The target is chloroplastic pyridoxal reductase (PLR1) from Arabidopsis thaliana.

Target sequence: CSNNTSNITTFKPLKLPLFWPWQKVKMGPLSVSPMGFGTWAWGNQLLWGYQTSMDDQLQQAFELALENGINLFDTADSYGTGRLNGQSERLLGKFIKESQGLKGKQNEVVVATKFAAYPWRLTSGQFVNACRASLDRLQIDQLGIGQLHWSTASYAPLQELVLWDGLVQMYEKGLVRAVGVSNYGPQQLVKIHDYLKTRGVPLCSAQVQFSLLSMGKEQLEIKSICDELGIRLISYSPLGLGMLTGKYSSSKLPTGPRSLLFRQILPGLEPLLLALSEIAKKRGKTMPQVAINWCICKGTVPIPGIKSVRHVEDNLGALGWKLTNDEQLQLEYAAKESPKSMIQNIFQTR

Starting minibinder sequence: MKIRVEIRVESDDPEVLRYIALLIKWLVEEISKKYGVKVEVEIEERDGELRIRVEIEGDNPEALELALEELLFRIMYLALELGAEVEIRIERE

Backbone model:
Amino acid sequence: CSNNTSNITTFKPLKLPLFWPWQKVKMGPLSVSPMGFGTWAWGNQLLWGYQTSMDDQLQQAFELALENGINLFDTADSYGTGRLNGQSERLLGKFIKESQGLKGKQNEVVVATKFAAYPWRLTSGQFVNACRASLDRLQIDQLGIGQLHWSTASYAPLQELVLWDGLVQMYEKGLVRAVGVSNYGPQQLVKIHDYLKTRGVPLCSAQVQFSLLSMGKEQLEIKSICDELGIRLISYSPLGLGMLTGKYSSSKLPTGPRSLLFRQILPGLEPLLLALSEIAKKRGKTMPQVAINWCICKGTVPIPGIKSVRHVEDNLGALGWKLTNDEQLQLEYAAKESPKSMIQNIFQTR
Amino acid sequence: MKIRVEIRVESDDPEVLRYIALLIKWLVEEISKKYGVKVEVEIEERDGELRIRVEIEGDNPEALELALEELLFRIMYLALELGAEVEIRIERE
């Protein structure tokens, strides 16, 4: 009988990690978890239903991600609607500072933020000041990755060169460990890579919409360029704003503005959703876990959003296993046979 | 055939609102060219809010729906990227 406490110290089961240290991926000088988390829902009331009363749950979700080895968190200086301007960065900074698991180790978190290419950011000094403002909101001295949020090439090409010089200065001043871009298409991605290279600054990451719903010719070309040039692709919207979760149907739509998109798109996704469901059942996984794992298998680092402890628990189940090549091809074939896909961000260039 | 889209956008920063208005004007012109549809846009700014009325008109129902689909996607990502609150209402005739 095992009730005698005098002979047994409390034995705790060994807690195995969700992924081993050698499964981390290189992103310039950084070693990041194979999945990160995005914070765009922190401060967005209509699309994601954010309320300040959720902050404690968000903090618990952040701690759960850390406890399971996630070290990449992506935010932006524009995240937070209206009166909550900058709220996403402030919350992330608060959670990092208050984390007991990070006490004395805050620099082991890779914070990636993005600086909006607003038309009033017209000098490289103004762009550097945007970075300093982000560091202040985050309450940290150095970013892991500083990212230009979108290109101005289509309407203000001279501004863009100023913003590129701002990235160079952020790097040279030690405000960021690495430099990246977001929403850059194939042509503009090569141009900024070459520009920064001649100035001794490696372009370490590119962030675009990439998923089983967003893997068309341009996105595959971006991926190919990233592979060739040693740039790590970060995949945003890996679940297609929730369309790949299996949670919704034409008779069960999300609340808010997403319902309009889901009504238009979901009926055209049946072949892909069936393939996801079949593989999920076969592997004892959820559809989100399969969709996120696919992004990881493609060599990208997906950043699903943090909304709740439960969502983080589910997303963490995307780690520690791999889809077979046949399963990847099955999903890709089903995606190509589906008559609908995601349309790109307004800011993605050629 | 005609689709009306009413969009409300909120932000405390009037420069962000004006930037959003310019981006939406640009977007509807690109959609008009791409799908061969007529697009009219009216924008009213008032006290931290934009009210945008877009009318999309054409003879090809498939083109109208594709234009609407692109408008919805791009507005969603615009709201995400610029941290704006957005509401959308659609009426078909």
């Amino acid at each position: 009988c095992s009730n005698n406490t005098s002979n047994i110290t409390t034995f705790k089961p060994l807690k195995l990690p969700l992924f081993w240290p050698w499964q981390k991926v290189k992103m310039g000088p950084l070693s990041v978890s194979p999945m990160g988390f995005g914070t765009w829902a922190w401060g967005n009331q209509l699309l994601w239903g954010y309320q300040t009363s959720m902050d404690d749950q968000l903090q618990q979700a952040f701690e759960l991600a850390l406890e399971n080895g996630i070290n990449l968190f992506d935010t932006a200086d524009s995240y937070g609607t209206g009166r909550l301007n900058g709220q996403s960065e402030r919350l992330l900074g608060k959670f990092i500072k208050e984390s007991q698991g990070l006490k004395g180790k805050q620099n082991e978190v890779v914070v990636a933020t993005k600086f909006a290419a607003y038309p009033w950011r017209l000098t490289s000094g103004q762009f550097v000041n945007a970075c300093r403002a982000s560091l202040d909101r985050l309450q940290i001295d150095q970013l892991g990755i500083g990212q230009l949020h979108w290109s101005t090439a289509s309407y203000a090409p001279l501004q863009e060169l100023v913003l590129w010089d701002g990235l160079v200065q952020m790097y040279e001043k030690g405000l960021v460990r690495a430099v990246g871009v977001s929403n850059y298409g194939p042509q503009q991605l090569v141009k900024i890579h070459d520009y920064l290279k001649t100035r001794g600054v490696p372009l370490c990451s590119a962030q675009v919409q990439f998923s089983l719903l967003s893997m068309g010719k341009e996105q595959l070309e971006i991926k190919s360029i990233c592979d060739e040039l040693g740039i790590r692709l970060i995949s945003y919207s890996p679940l297609g704003l929730g369309m790949l979760t299996g949670k919704y149907s034409s008779s069960k739509l999300p609340t808010g503005p997403r319902s309009l998109l889901f009504r238009q798109i979901l009926p055209g996704l049946e072949p892909l959703l069936l393939a996801l469901s079949e593989i999920a059942k076969k592997r004892g996984k959820t559809m989100p876990q399969v969709a996120i794992n696919w992004c990881i298998c493609k060599g990208t680092v997906p950043i699903p959003g943090i909304k709740s402890v439960r969502h983080v628990e589910d997303n963490l189940g995307a780690l520690g296993w791999k889809l077979t090549n046949d399963e990847q091809l099955q999903l890709e074939y089903a995606a190509k046979e589906s008559p609908k896909s995601m349309i790109q961000n307004i800011f993605q260039t050629r | 055939m005609k689709i009306r889209v009413e969009i409300r956008v909120e932000s405390d920063d009037p420069e962000v609102l004006r930037y959003i208005a310019l981006l939406i004007k640009w977007l509807v012109e690109e959609i008009s060219k791409k799908y061969g549809v007529k697009v009219e846009v009216e924008i009213e700014e008032r006290d931290g809010e934009l009210r945008i009325r877009v009318e999309i008109e054409g003879d090809n129902p498939e083109a109208l729906e594709l234009a609407l689909e692109e408008l919805l996607f791009r507005i969603m990502y615009l709201a995400l990227e610029l941290g704006a609150e957005v509401e959308i209402r659609i009426e078909r005739e």

Every structure described here, and every gain, loss or lack of change, is computed rather than measured.

## Variant 1: Ala84Ser

Ala84Ser leaves the modelled interface essentially unchanged. In this binder loop, alanine and serine alike only graze target Thr81. The neighbouring binder Gly83 gains a backbone hydrogen bond to target Ser78, without evident benefit, and the starting design remains the reference.

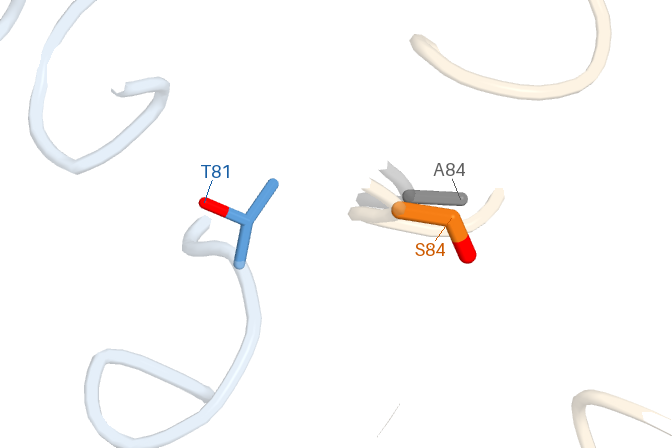
Ala84Ser beside target Thr81, with the old side chain in gray, the new one in orange and the target in blue. These views use one predicted model apiece and draw its polar contacts as dashes; the text follows the consensus of the predictions, so the two can differ.

## Variant 2: Glu70Ala

With Glu70Ala, in the binder's second helix, the modelled interface improves. Glutamate lies against target Ile343, whereas alanine scarcely reaches it. A plausible inference is that holding a carboxylate against a hydrophobic side chain costs more than the contact returns. This variant becomes the reference.

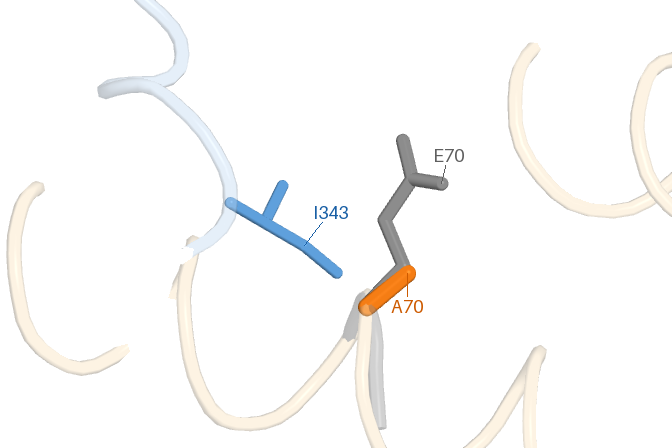
Glu70Ala next to target Ile343.

## Variant 3: Leu66Lys + Ala70Glu + Phe73Tyr

Leu66Lys + Ala70Glu + Phe73Tyr, all in the second helix, makes the modelled interface deteriorate. Lys66 loses leucine's marginal contact with target Lys340, and Glu70 again meets target Ile343. Phe73 rests among target Leu261, Ile265, Met342 and Ile343; tyrosine loses Ile265 but adds hydrogen bonds to target Gln209 and the Ile343 backbone. The returning glutamate could explain the decline, so tyrosine's own effect is unresolved. The reference stands.

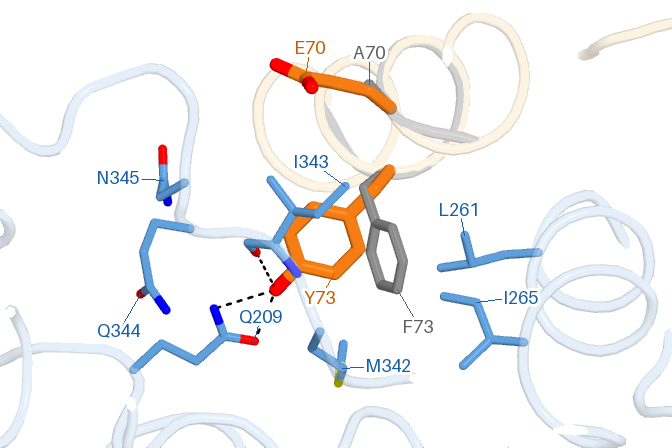
Phe73Tyr and Ala70Glu, with target residues including Gln209, Leu261, Met342 and Ile343.

## Variant 4: Leu66Lys + Ala70Met

Leu66Lys + Ala70Met brings a slight improvement in the modelled interface. Binder Lys66 again has no lasting partner, while Met70 restores packing against target Ile343 without a charge. Methionine is the likelier contributor, although the pair does not separate the two effects. Both edits enter the reference.

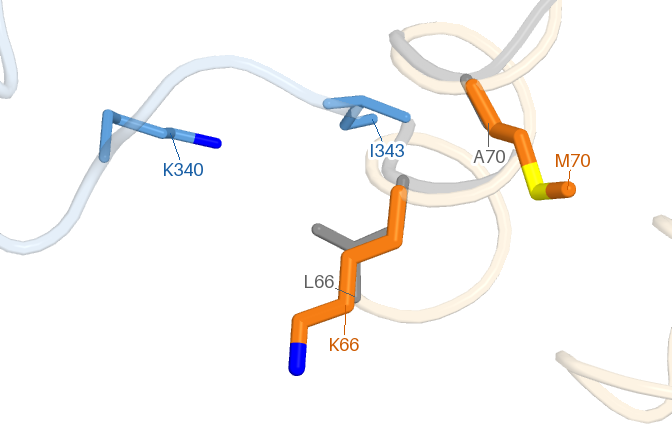
Ala70Met and Leu66Lys near target Lys340 and Ile343.

## Variant 5: Met70Glu + Glu81Gln

Under Met70Glu + Glu81Gln, the modelled interface deteriorates sharply. Glu81, in the binder's second helix, hydrogen-bonds to target His149, Asn183 and Asn345; glutamine keeps only the last of these bonds. Its amide removes the charge and replaces an acceptor oxygen with a donor group, which probably suits this polar site poorly. The return of glutamate beside target Ile343 may share the blame, and neither edit is kept.

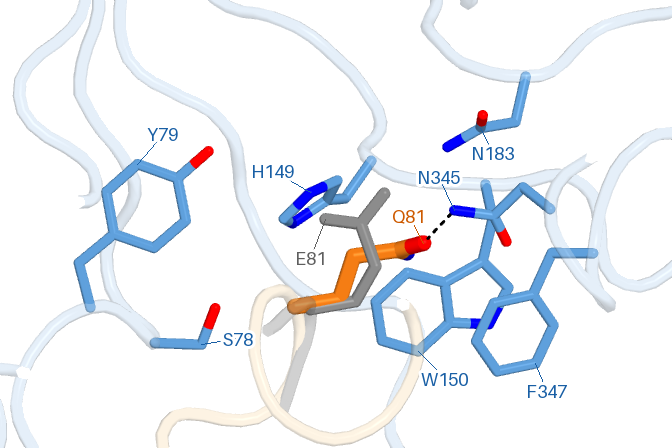
Glu81Gln among target residues including His149, Asn183 and Asn345.

## Variant 6: Leu23Ile + Met70Glu

Leu23Ile + Met70Glu causes the modelled interface to deteriorate. At position 23 of the binder's first helix, either isomer contacts target Phe347. Glu70 replaces methionine against target Ile343, and binder Leu72 and Met76 lose contact with target Leu261. With the suspect glutamate present, little can be concluded about isoleucine. The reference is retained.

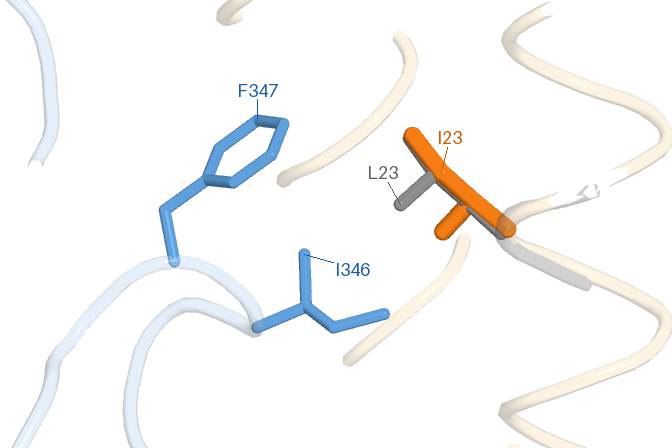
Leu23Ile beside target Ile346 and Phe347.

## Variant 7: Leu80Ile

Leu80Ile makes no appreciable difference to the modelled interface. From the second helix, leucine touches target Trp40, Leu47 and Trp48. Isoleucine, which branches nearer the backbone, keeps the first two and loses Trp48. The remaining hydrophobic packing seems sufficient, but the edit is not adopted.

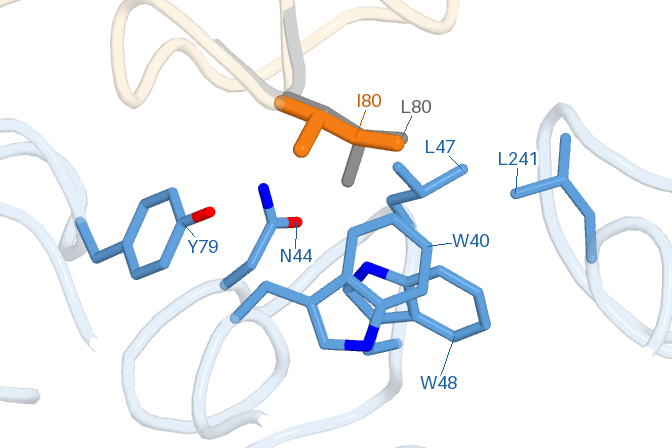
Leu80Ile with nearby target residues, including Trp40, Leu47 and Trp48.

## Variant 8: Met70Glu + Leu82Phe

Met70Glu + Leu82Phe produces a large deterioration of the modelled interface. In the reference, Leu82 at the end of the binder's second helix sits against target Tyr118 and Trp150. The variant cannot be placed reliably on the target, so its contacts cannot be read. Phenylalanine may be too bulky here, compounding the cost of Glu70, but that is conjecture. Both edits are dropped.

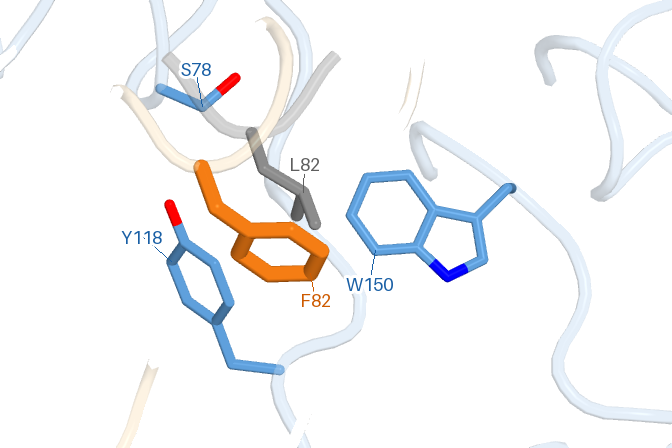
Leu82Phe with target Ser78, Tyr118 and Trp150.

## Variant 9: Glu15Arg + Tyr19Phe

With Glu15Arg + Tyr19Phe, both in the first helix, the modelled interface improves slightly. Arginine, like glutamate, lies against target Trp120, where it could add a cation–π interaction. Tyr19 contacts target Tyr118 and Pro119 and hydrogen-bonds to target Trp150 and Tyr155. Phenylalanine gives up those bonds and nestles among target Pro119, Trp150, Tyr155 and Phe347, suggesting that a nonpolar ring suffices in these aromatic surroundings. Neither edit can be credited alone, and both join the reference.

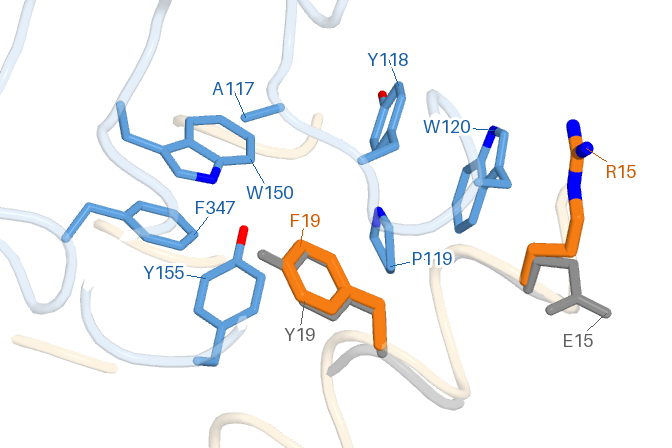
Tyr19Phe and Glu15Arg, with target residues including Pro119, Trp120, Trp150 and Tyr155.

## Variant 10: Leu80Ile + Val86Ile

After Leu80Ile + Val86Ile, the modelled interface is about as good as before. Binder Ile80 again loses target Trp48. In the binder's fourth strand, position 86 trades target Leu47 for Pro257, apparently an even exchange of nonpolar partners. The reference stays as it is.

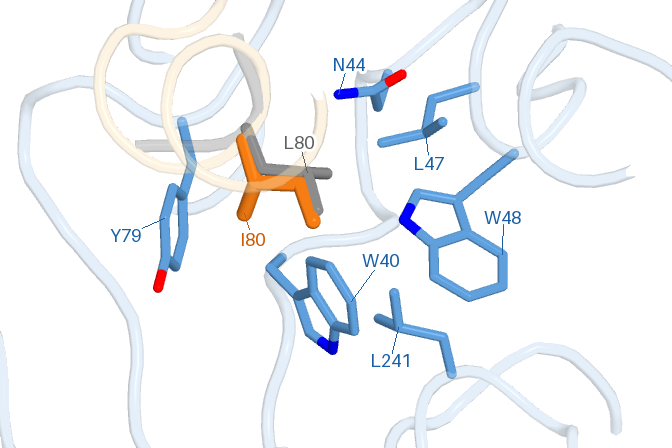
Leu80Ile facing target residues that include Trp40, Leu47 and Trp48.

## Variant 11: Leu80Ile

Leu80Ile alone, now in the reference carrying Arg15 and Phe19, is again neutral for the modelled interface. Contact with target Trp48 disappears, as do binder Glu85's contacts with target Gln45, so these appear dispensable. Leucine is retained.

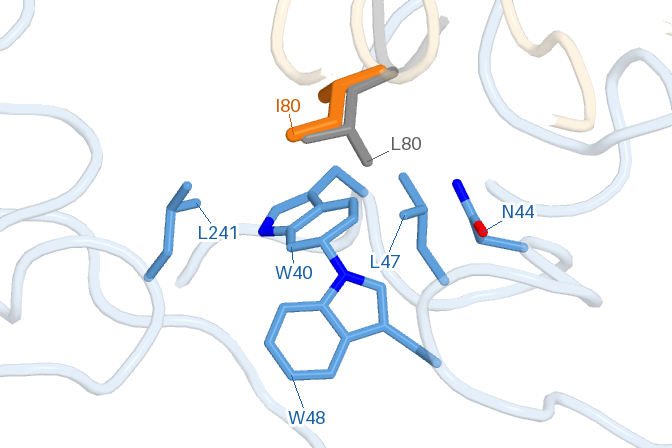
Leu80Ile with target Trp40, Asn44, Leu47, Trp48 and Leu241.

## Variant 12: Leu22Met + Leu80Ile

With Leu22Met + Leu80Ile, the modelled interface holds level. Leu22, in the binder's first helix, has no consistent target contact, while the longer methionine reaches target Tyr155. Binder Trp26 also gains that tyrosine but loses target Ile346, and binder Ile80 behaves as before. Gains and losses may cancel, and neither edit is carried forward.

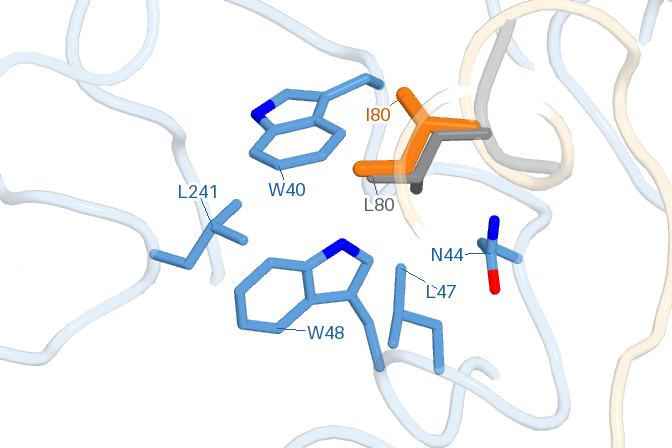
Leu80Ile amid target residues including Trp40, Leu47 and Trp48.

## Variant 13: Arg15Trp

Arg15Trp has little effect on the modelled interface. Either side chain leans on target Trp120, while binder Phe19 gains target Tyr118 and Trp120 at the expense of Trp150. A large aromatic ring offers no apparent advantage here, so the reference keeps arginine.

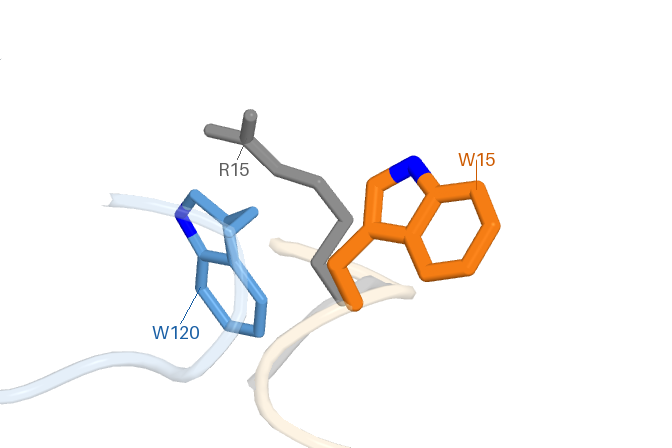
Arg15Trp beside target Trp120.

## Variant 14: Trp26Arg

Trp26Arg, in the first helix, leaves the modelled interface much the same. Tryptophan rests against target Ser154 and Ile346; arginine instead hydrogen-bonds to that serine's backbone. The polar contact may compensate for the lost packing. The edit is not kept.

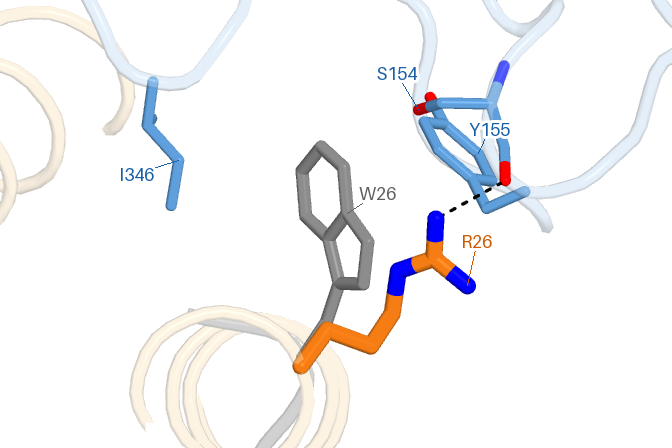
Trp26Arg near target Ser154, Tyr155 and Ile346.

## The final design and what the target favors

The best design is variant 9, which differs from the start by Glu15Arg + Tyr19Phe + Leu66Lys + Glu70Met. Its modelled interface is confidently predicted and greatly improved over the starting one.

Final sequence: MKIRVEIRVESDDPRVLRFIALLIKWLVEEISKKYGVKVEVEIEERDGELRIRVEIEGDNPEALEKALEMLLFRIMYLALELGAEVEIRIERE

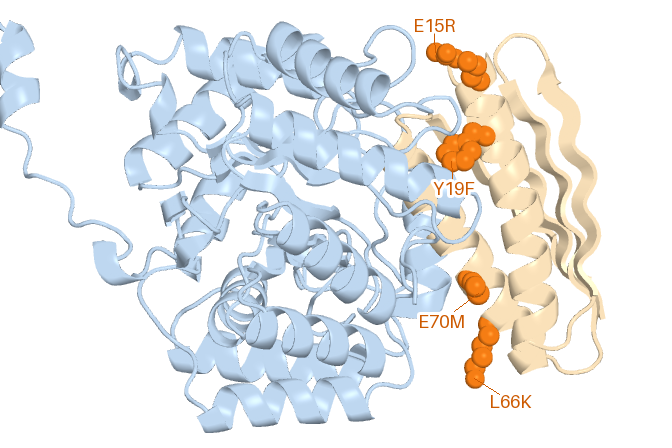
The whole final complex, with the target in pale blue, the binder in pale orange and side chains that differ from the start as orange spheres.

The binder's second helix carries much of the modelled interface. Its Leu72, Phe73 and Met76 cover a nonpolar surface that includes target Pro257, Leu260, Leu261 and Met342, and its Tyr77 combines ring packing with hydrogen bonds to target Gln209 and Ser237. These roles rest on contacts, since no variant isolates them. The first helix meets the target's aromatic residues, and the fourth strand adds contacts with target Leu46, Leu47 and Leu260.

The predictions most clearly favor an uncharged, nonpolar side chain at binder position 70, alanine or methionine, opposite target Ile343. On the weaker evidence of combined edits, they favor glutamate at 81 for its hydrogen bonds, leucine at 82, and phenylalanine at 19 together with arginine at 15. They tolerate tryptophan at 15, arginine at 26, isoleucine at 80 and serine at 84. They argue against glutamate at 70 and, less certainly because Glu70 accompanies both, against glutamine at 81 and phenylalanine at 82. Overall, they favor matching each side chain to the chemistry it faces over simply adding contacts.